# Binding a strand edge on a DUF3887 protein

An exposed β-strand poses a double chemical problem: its backbone offers hydrogen bonds with strict geometry, while the surrounding side chains each need a suitable partner. On this target, a DUF3887 domain-containing protein from Caenispirillum, such a strand lies beside a helix that mixes charged and hydrophobic groups.

Target: MPAVLHRLRAVLVLVPLMFTAATGPAAGQVIDSPESWTEGTFNELRAGRYDGFETRLREALEADPRQLTDMVARLRQWAGTDQVIYVDLLLNQNYGSSLLRRVYQVHYGGRRFMFFLTQFARGSDGWLLMDFKASTSPGDFLGP

Starting minibinder: MKGVKRIERSPDGKVSLYYFAEVDDAHAAPFELARDYRAANPGKPPLLFLMKDDEGDYVVKMIV

This is the structural model for those sequences.
């Protein structure tokens, strides 16, 4: 009788819903430079310092703390031991002088990707982080 | 490093910009830079960004 061969199934983690941490009003820290803030935040991620990554987001956003903690925990679980290699700026949209929307593709060593959306609005004395989202689906941020 | 056309470094050596005309060269560079830096600096991987500047060049920014 032929043996039934069980193939190892690759567990493809599809996240149809975005990892979202921020939907609240812009009551967080005023940011002098969206670029420098983003670099510092991705530096925490690259270093595997997920508590530092969460702290930077918490300081910049007035978001539901539970949603932020959940997003970071899911990101950490998804990444496992894979390390960030580099961050690719896919989309840099400037809406006049007052709104910045950027999409990043973060490249991990296991040939896995996480896509991030940042959105900043100009306030009277600097920038306010309006949105910070993560998704494994680029279509969540890049349109149809 | 293949295809690099210009390198700029900050005075303190912490930021380097690598300019490429060809997209394939720009996407290959972060892997080489991460590998070489990590070999010389165990446990201290660099932060690497890839972007396109307004002049049409691909720029890899390395922050250490």
């Amino acid at each position: 009788m032929p043996a039934v061969l069980h193939r190892l199934r690759a567990v493809l983690v599809l996240v149809p819903l975005m990892f979202t941490a921020a939907t609240g009003p812009a009551a967080g820290q005023v940011i002098d430079s969206p670029e420098s803030w983003t670099e510092g935040t991705f530096n925490e991620l690259r270093a595997g310092r997920y508590d530092g990554f969460e702290t930077r987001l918490r300081e910049a956003l007035e978001a539901d703390p539970r949603q932020l903690t959940d997003m970071v925990a899911r990101l950490r679980q998804w990444a496992g031991t894979d390390q960030v290699i580099y961050v690719d700026l896919l989309l840099n949209q400037n809406y006049g002088s007052s709104l910045l929307r950027r999409v990043y593709q973060v490249h991990y060593g296991g040939r896995r990707f996480m896509f991030f959306l940042t959105q900043f609005a100009r306030g009277s004395d600097g920038w306010l982080l309006m949105d910070f989202k993560a998704s494994t689906s680029p279509g969540d941020f890049l349109g149809p | 490093m293949k295809g690099v056309k210009r390198i700029e470094r900050s005075p303190d050596g912490k930021v380097s910009l690598y300019y490429f005309a060809e997209v394939d060269d720009a996407h290959a560079a972060p892997f080489e830079l991460a590998r070489d830096y990590r070999a010389a600096n165990p446990g201290k991987p660099p932060l690497l960004f890839l972007m396109k500047d307004d002049e049409g060049d691909y720029v890899v920014k390395m922050i250490v």

Every structure and binding outcome here is computed, and none is measured.

Strand 3 of the 64-residue binder pairs with the target strand spanning I85 to L89. Binder helix 1 covers target I85 and Y86, while strands 3 and 4 face the target helix carrying E35, E39, F42, N43 and R46. Each design is compared with the parent sequence, the best so far, and only improvements carry forward.

## Strand 3 and the loop before it

The first design is F49R/L50Y. Binder F49 rests against target E39, F42 and V87, while L50 contacts target Y86 and D88 and forms backbone hydrogen bonds with V87 and L89. The pair is predicted to leave the binder holding the target far less tightly. No reliable pose emerges. Putting a charge against hydrophobic side chains may be costly, but the two changes cannot be separated.

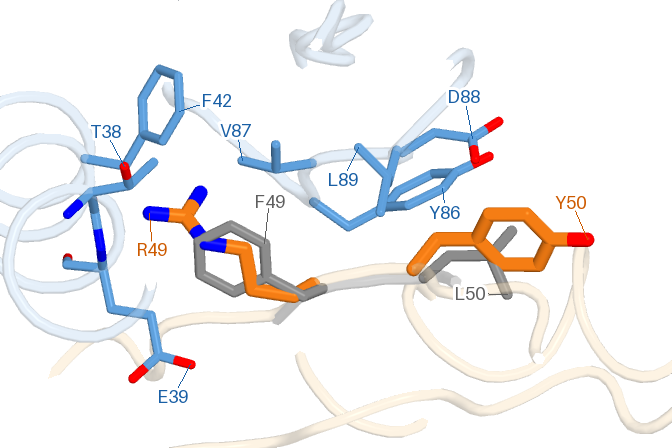
F49R/L50Y laid onto the parent's pose near target E39, F42, Y86 and V87, with old side chains gray, new ones orange and target residues blue. Throughout, dashed lines are the polar contacts of just the one model drawn; some don't hold up in repeat predictions, and the text doesn't count them.

L47I/L50M changes binder L50 again, along with L47, which lies against target E39, F42, N43 and R46. The sequence containing both is expected to bind more loosely. Its placement is uncertain. Both replacements remain hydrophobic, suggesting that shape matters at one or both positions.

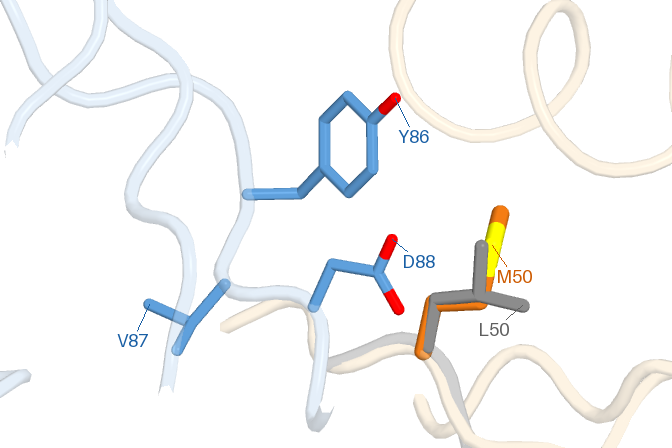
L50M beside target Y86, V87 and D88.

P46S replaces a binder loop proline that only grazes target R46. The computed verdict is detrimental. The binder finds no dependable position, which so slight a contact does not explain. Proline may help by stiffening the approach to strand 3.

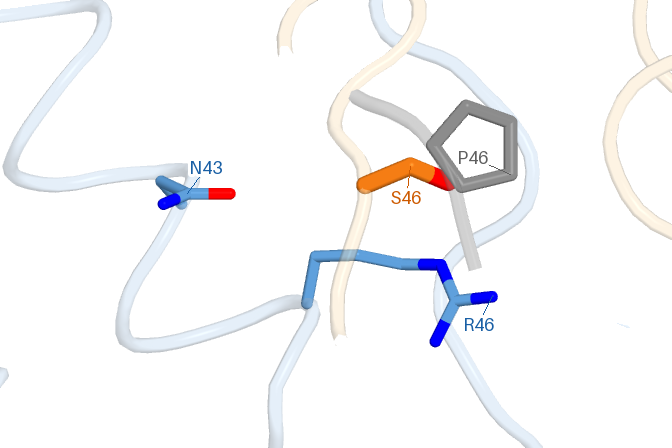
P46S near target N43 and R46.

P45E/F49V alters binder P45, which leans on target R46 and hydrogen-bonds to it through the backbone, and removes the F49 ring from target F42 and V87. Predicted affinity stands far below that of the parent sequence. The new contacts are unresolved. Valine may fill too little space, or the loop may loosen without its proline.

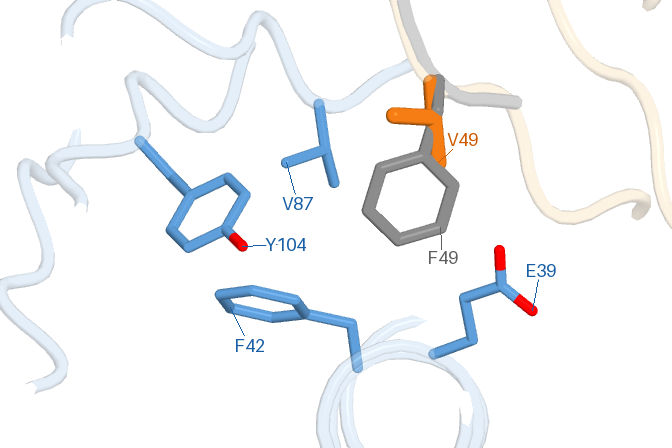
F49V laid onto the parent's pose, with target E39, F42, V87 and Y104.

F49Y alone adds a hydroxyl to the binder ring that meets target E39, F42 and V87. Following this change, the target is predicted to be bound far worse. No trustworthy complex results. The site probably lacks either room or a hydrogen-bond partner for the hydroxyl.

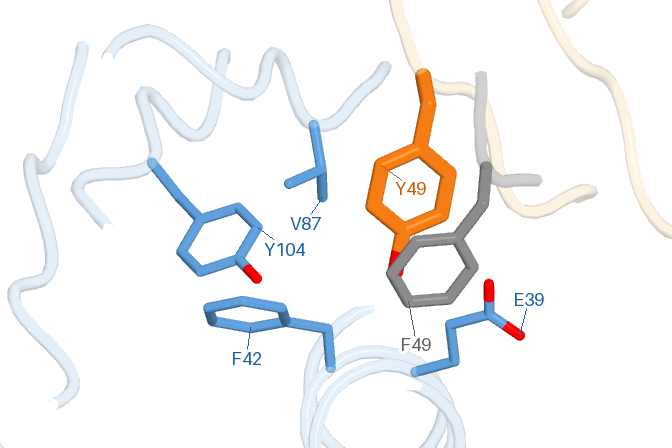
F49Y among target E39, F42, V87 and Y104.

## The sheet and helix 1

I63E changes a residue on binder strand 4 that rests on target E39. In the prediction, it leaves the binder attached far less tightly. The pose is uncertain, but repulsion between neighboring carboxylates is a likely cause.

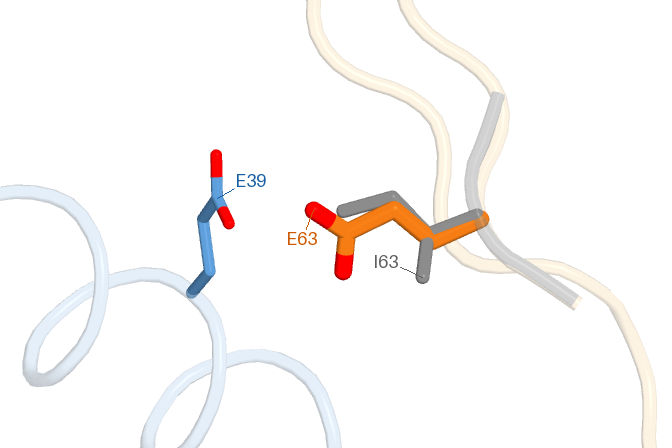
I63E laid onto the parent's pose beside target E39.

P30D/L47E alters binder P30, which touches target Y86, and L47, which covers target E39, F42, N43 and R46. The sequence containing these acids is predicted to bind much more loosely. It has no well-defined pose. Both changes swap nonpolar packing for charge, and binder E47 may also repel target E39.

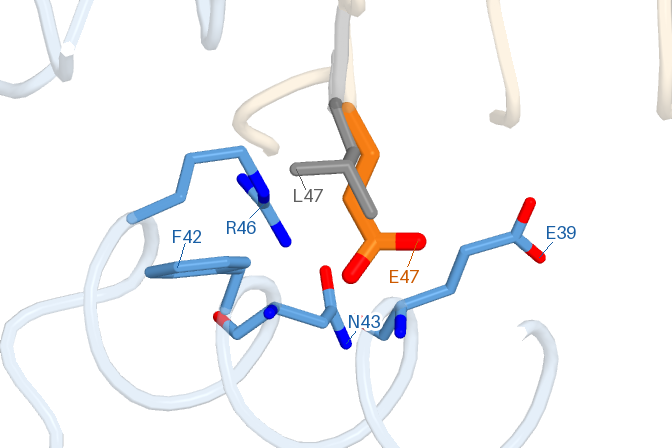
L47E laid onto the parent's pose, with target E39, F42, N43 and R46.

A34H enlarges a residue on binder helix 1 that has no consistent target contact. The computed verdict is strongly beneficial. H34 now lies against target I85, so its ring probably spans a gap that alanine cannot. A34H enters the parent sequence.

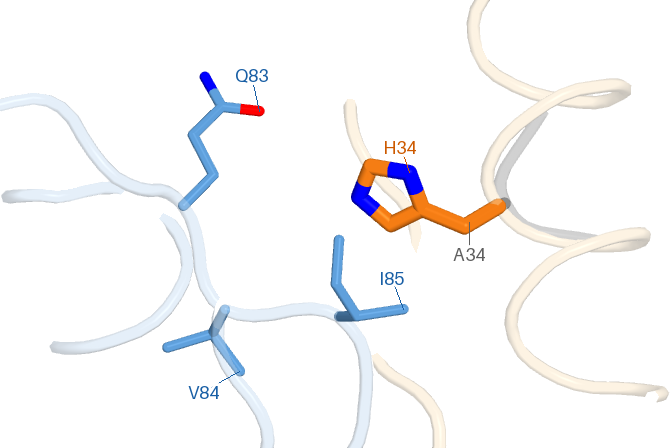
A34H near target Q83, V84 and I85.

L47P/L48S changes binder L47, on the target helix, and L48, which contacts target Y86 and pairs with the backbone of V87. Modelled affinity falls far below the parent's. No reliable arrangement emerges. Proline tends to distort strands and serine offers little nonpolar surface, so both pairing and packing may suffer.

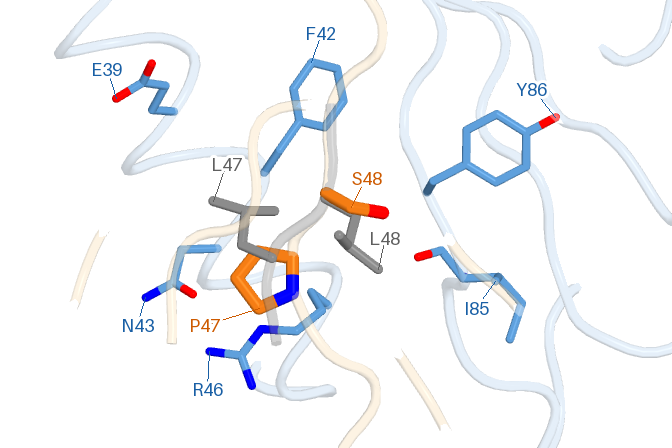
L47P/L48S laid onto the parent's pose near target F42, R46, I85 and Y86.

F31H/R38Q alters binder F31, which covers target I85 and Y86, and R38, which hydrogen-bonds to target Q83. Following these changes, the target is expected to be bound better. H31 keeps both packing partners, while Q38 only brushes Q83. Contacts do not explain the gain, and neither change can claim it alone. Both carry forward.

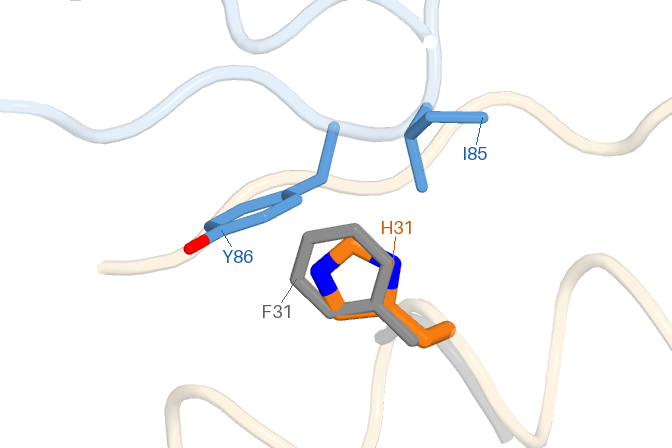
F31H against target I85 and Y86.

## Facing the target helix

V23T/P45S changes binder V23, which has no lasting target contact, and P45, which meets target R46 through packing and a backbone hydrogen bond. The pair is predicted to leave the binder holding on more tightly. S45 keeps the backbone bond and adds another hydrogen bond to R46, while binder H34 gains one to target Q83. T23 still makes no steady contact. The added bonds are a plausible cause, though T23 could help indirectly. Both changes join the parent sequence.

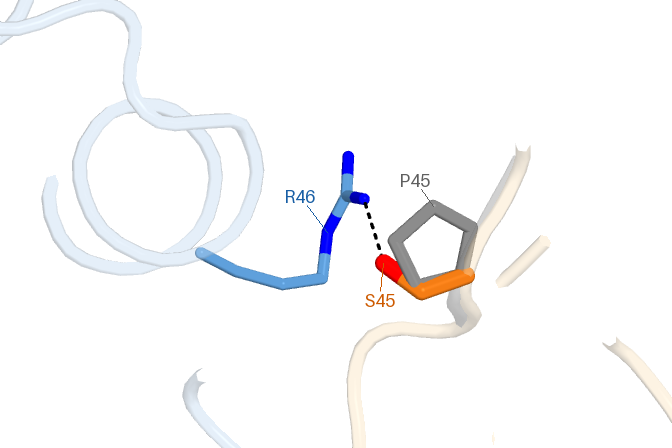
P45S beside target R46.

K61H replaces the binder lysine that forms salt bridges with target E35 and E39. The sequence containing it is expected to bind far more loosely. H61 makes no stable contact, binder H34 loses its bond to target Q83, and binder L47 leaves target F42. Histidine, shorter and mostly neutral, probably cannot bridge the two acids.

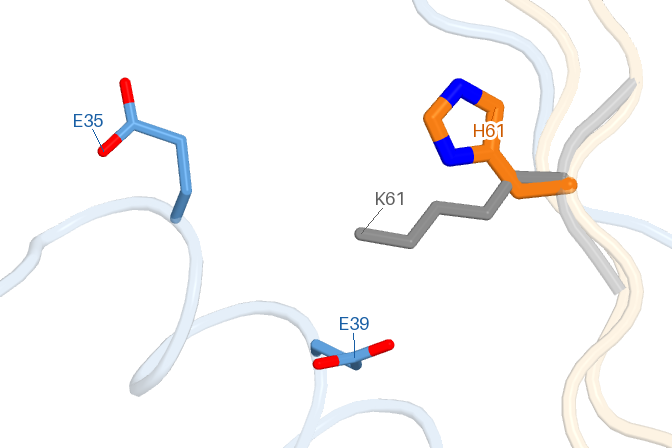
K61H opposite target E35 and E39.

L47G removes the binder side chain covering target E39, F42, N43 and R46. The predicted effect is detrimental. G47 merely skims N43 and R46. Elsewhere, the binder's P46 backbone bonds to target R46, F49 reaches target N43, and K61 lies against target E39. These additions apparently fail to replace leucine's broad packing.

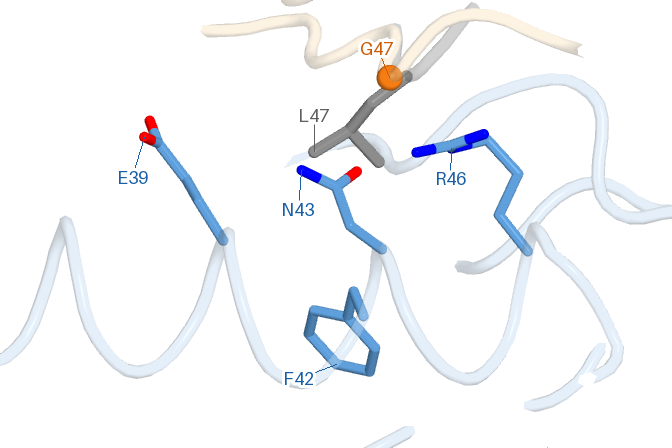
L47G with target E39, F42, N43 and R46.

K61Q puts a neutral amide where binder K61 bridges target E35 and E39. Computed affinity stands far below that of the parent sequence. Q61 scarcely reaches E39. Together with K61H, this suggests that polarity cannot substitute for a positive charge on a long side chain.

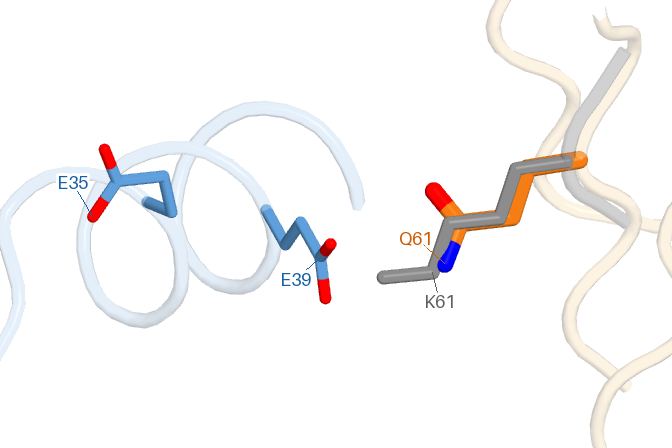
K61Q opposite target E35 and E39.

## Around the target strand

L48M/F49Y alters binder L48, beside target Y86, and F49, against target E39, F42 and V87. Following these changes, the target is predicted to be bound far worse. Both positions keep their contacts, including the backbone pairing of residue 48 with V87, and Y49 also reaches target Y104. Given its earlier result alone, F49Y could account for the loss.

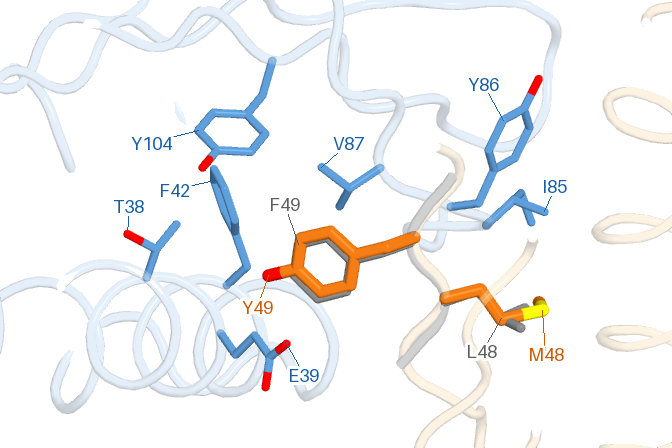
L48M/F49Y near target F42, Y86, V87 and Y104.

H34K/Q38T changes two binder residues that both hydrogen-bond to target Q83 in the current parent, with H34 also touching target I85. The pair is expected to leave binding about as tight as before. K34 retains the I85 contact, but both bonds to Q83 disappear, as does one between binder S45 and target R46. Reaching I85 may therefore matter more than these hydrogen bonds. The parent sequence stays unchanged.

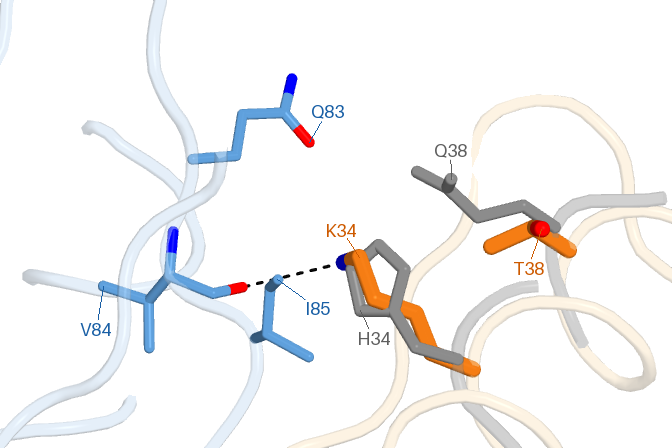
H34K/Q38T near target Q83, V84 and I85.

F49Y is now made alone in the current parent, where binder F49 still meets target E39, F42 and V87. This sequence is predicted to bind much more loosely. Y49 preserves those contacts and adds target Y104. An extra contact need not be favorable: burying the hydroxyl probably costs more than it returns.

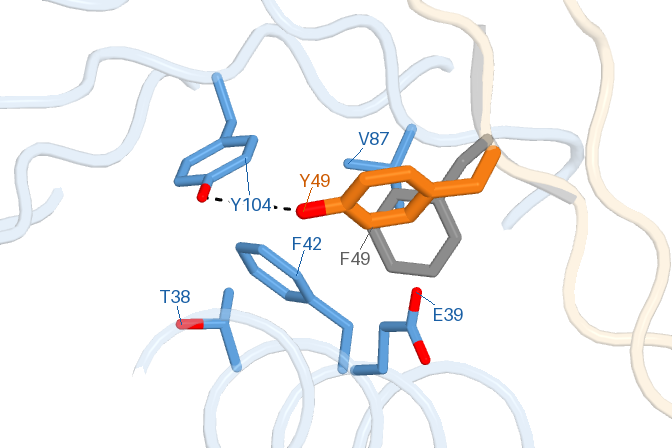
F49Y among target T38, E39, F42, V87 and Y104.

Q38R/L48Y changes binder Q38, bonded to target Q83, and L48, which contacts target Y86 and pairs with V87. The computed verdict is strongly detrimental. Y48 keeps its partners, while R38 hardly meets Q83. Binder H31 loses target Y86, and H34 trades target Q83 and I85 for a bond to R46. The binder's P46 backbone also bonds to target R46, and F49 reaches target Y104. The bulkier tyrosine may displace helix 1, although its effect is not isolated.

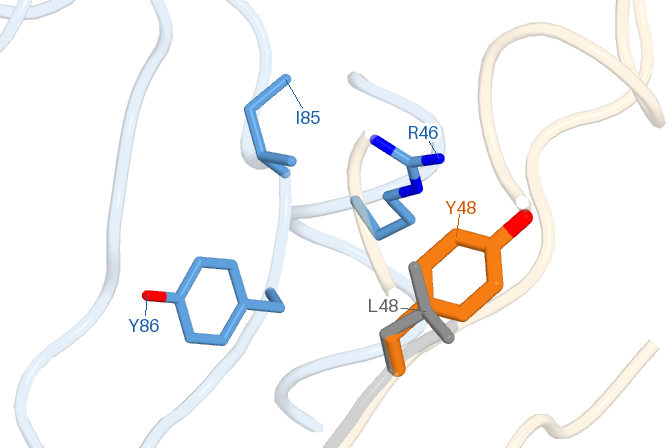
L48Y near target R46, I85 and Y86.

## The whole interface

The best design overall carries V23T/F31H/A34H/R38Q/P45S. It has a confidently modelled interface and is predicted to bind far better than the starting sequence.

Final minibinder: MKGVKRIERSPDGKVSLYYFAETDDAHAAPHELHRDYQAANPGKSPLLFLMKDDEGDYVVKMIV

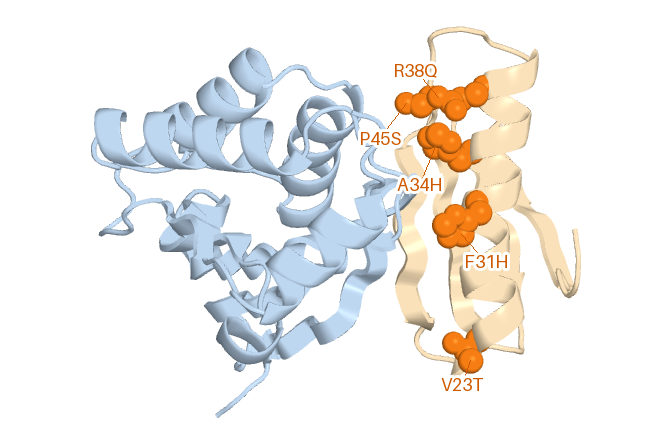
The final complex, with the target pale blue, the binder pale orange and side chains that differ from the start as orange spheres.

The predictions favor a hydrophobic binder strand paired with target V87 and L89, with leucines at 47, 48 and 50 and phenylalanine at 49. Single changes support L47 and F49 directly, whereas the evidence for L48 and L50 comes from pairs. Opposite target E35 and E39, they favor lysine at binder position 61 and nonpolar isoleucine at 63.

On binder helix 1, the preference is for a side chain at 34 long enough to reach target I85, alongside H27, P30 and H31 around target Y86. The favored binder loop keeps P46 and presents S45 to target R46, although S45 and H31 each appear only with a second change. The predictions argue against tyrosine at binder position 49, removing the side chain at 47, losing the charge at 61, and placing an acid at 63 beside target E39.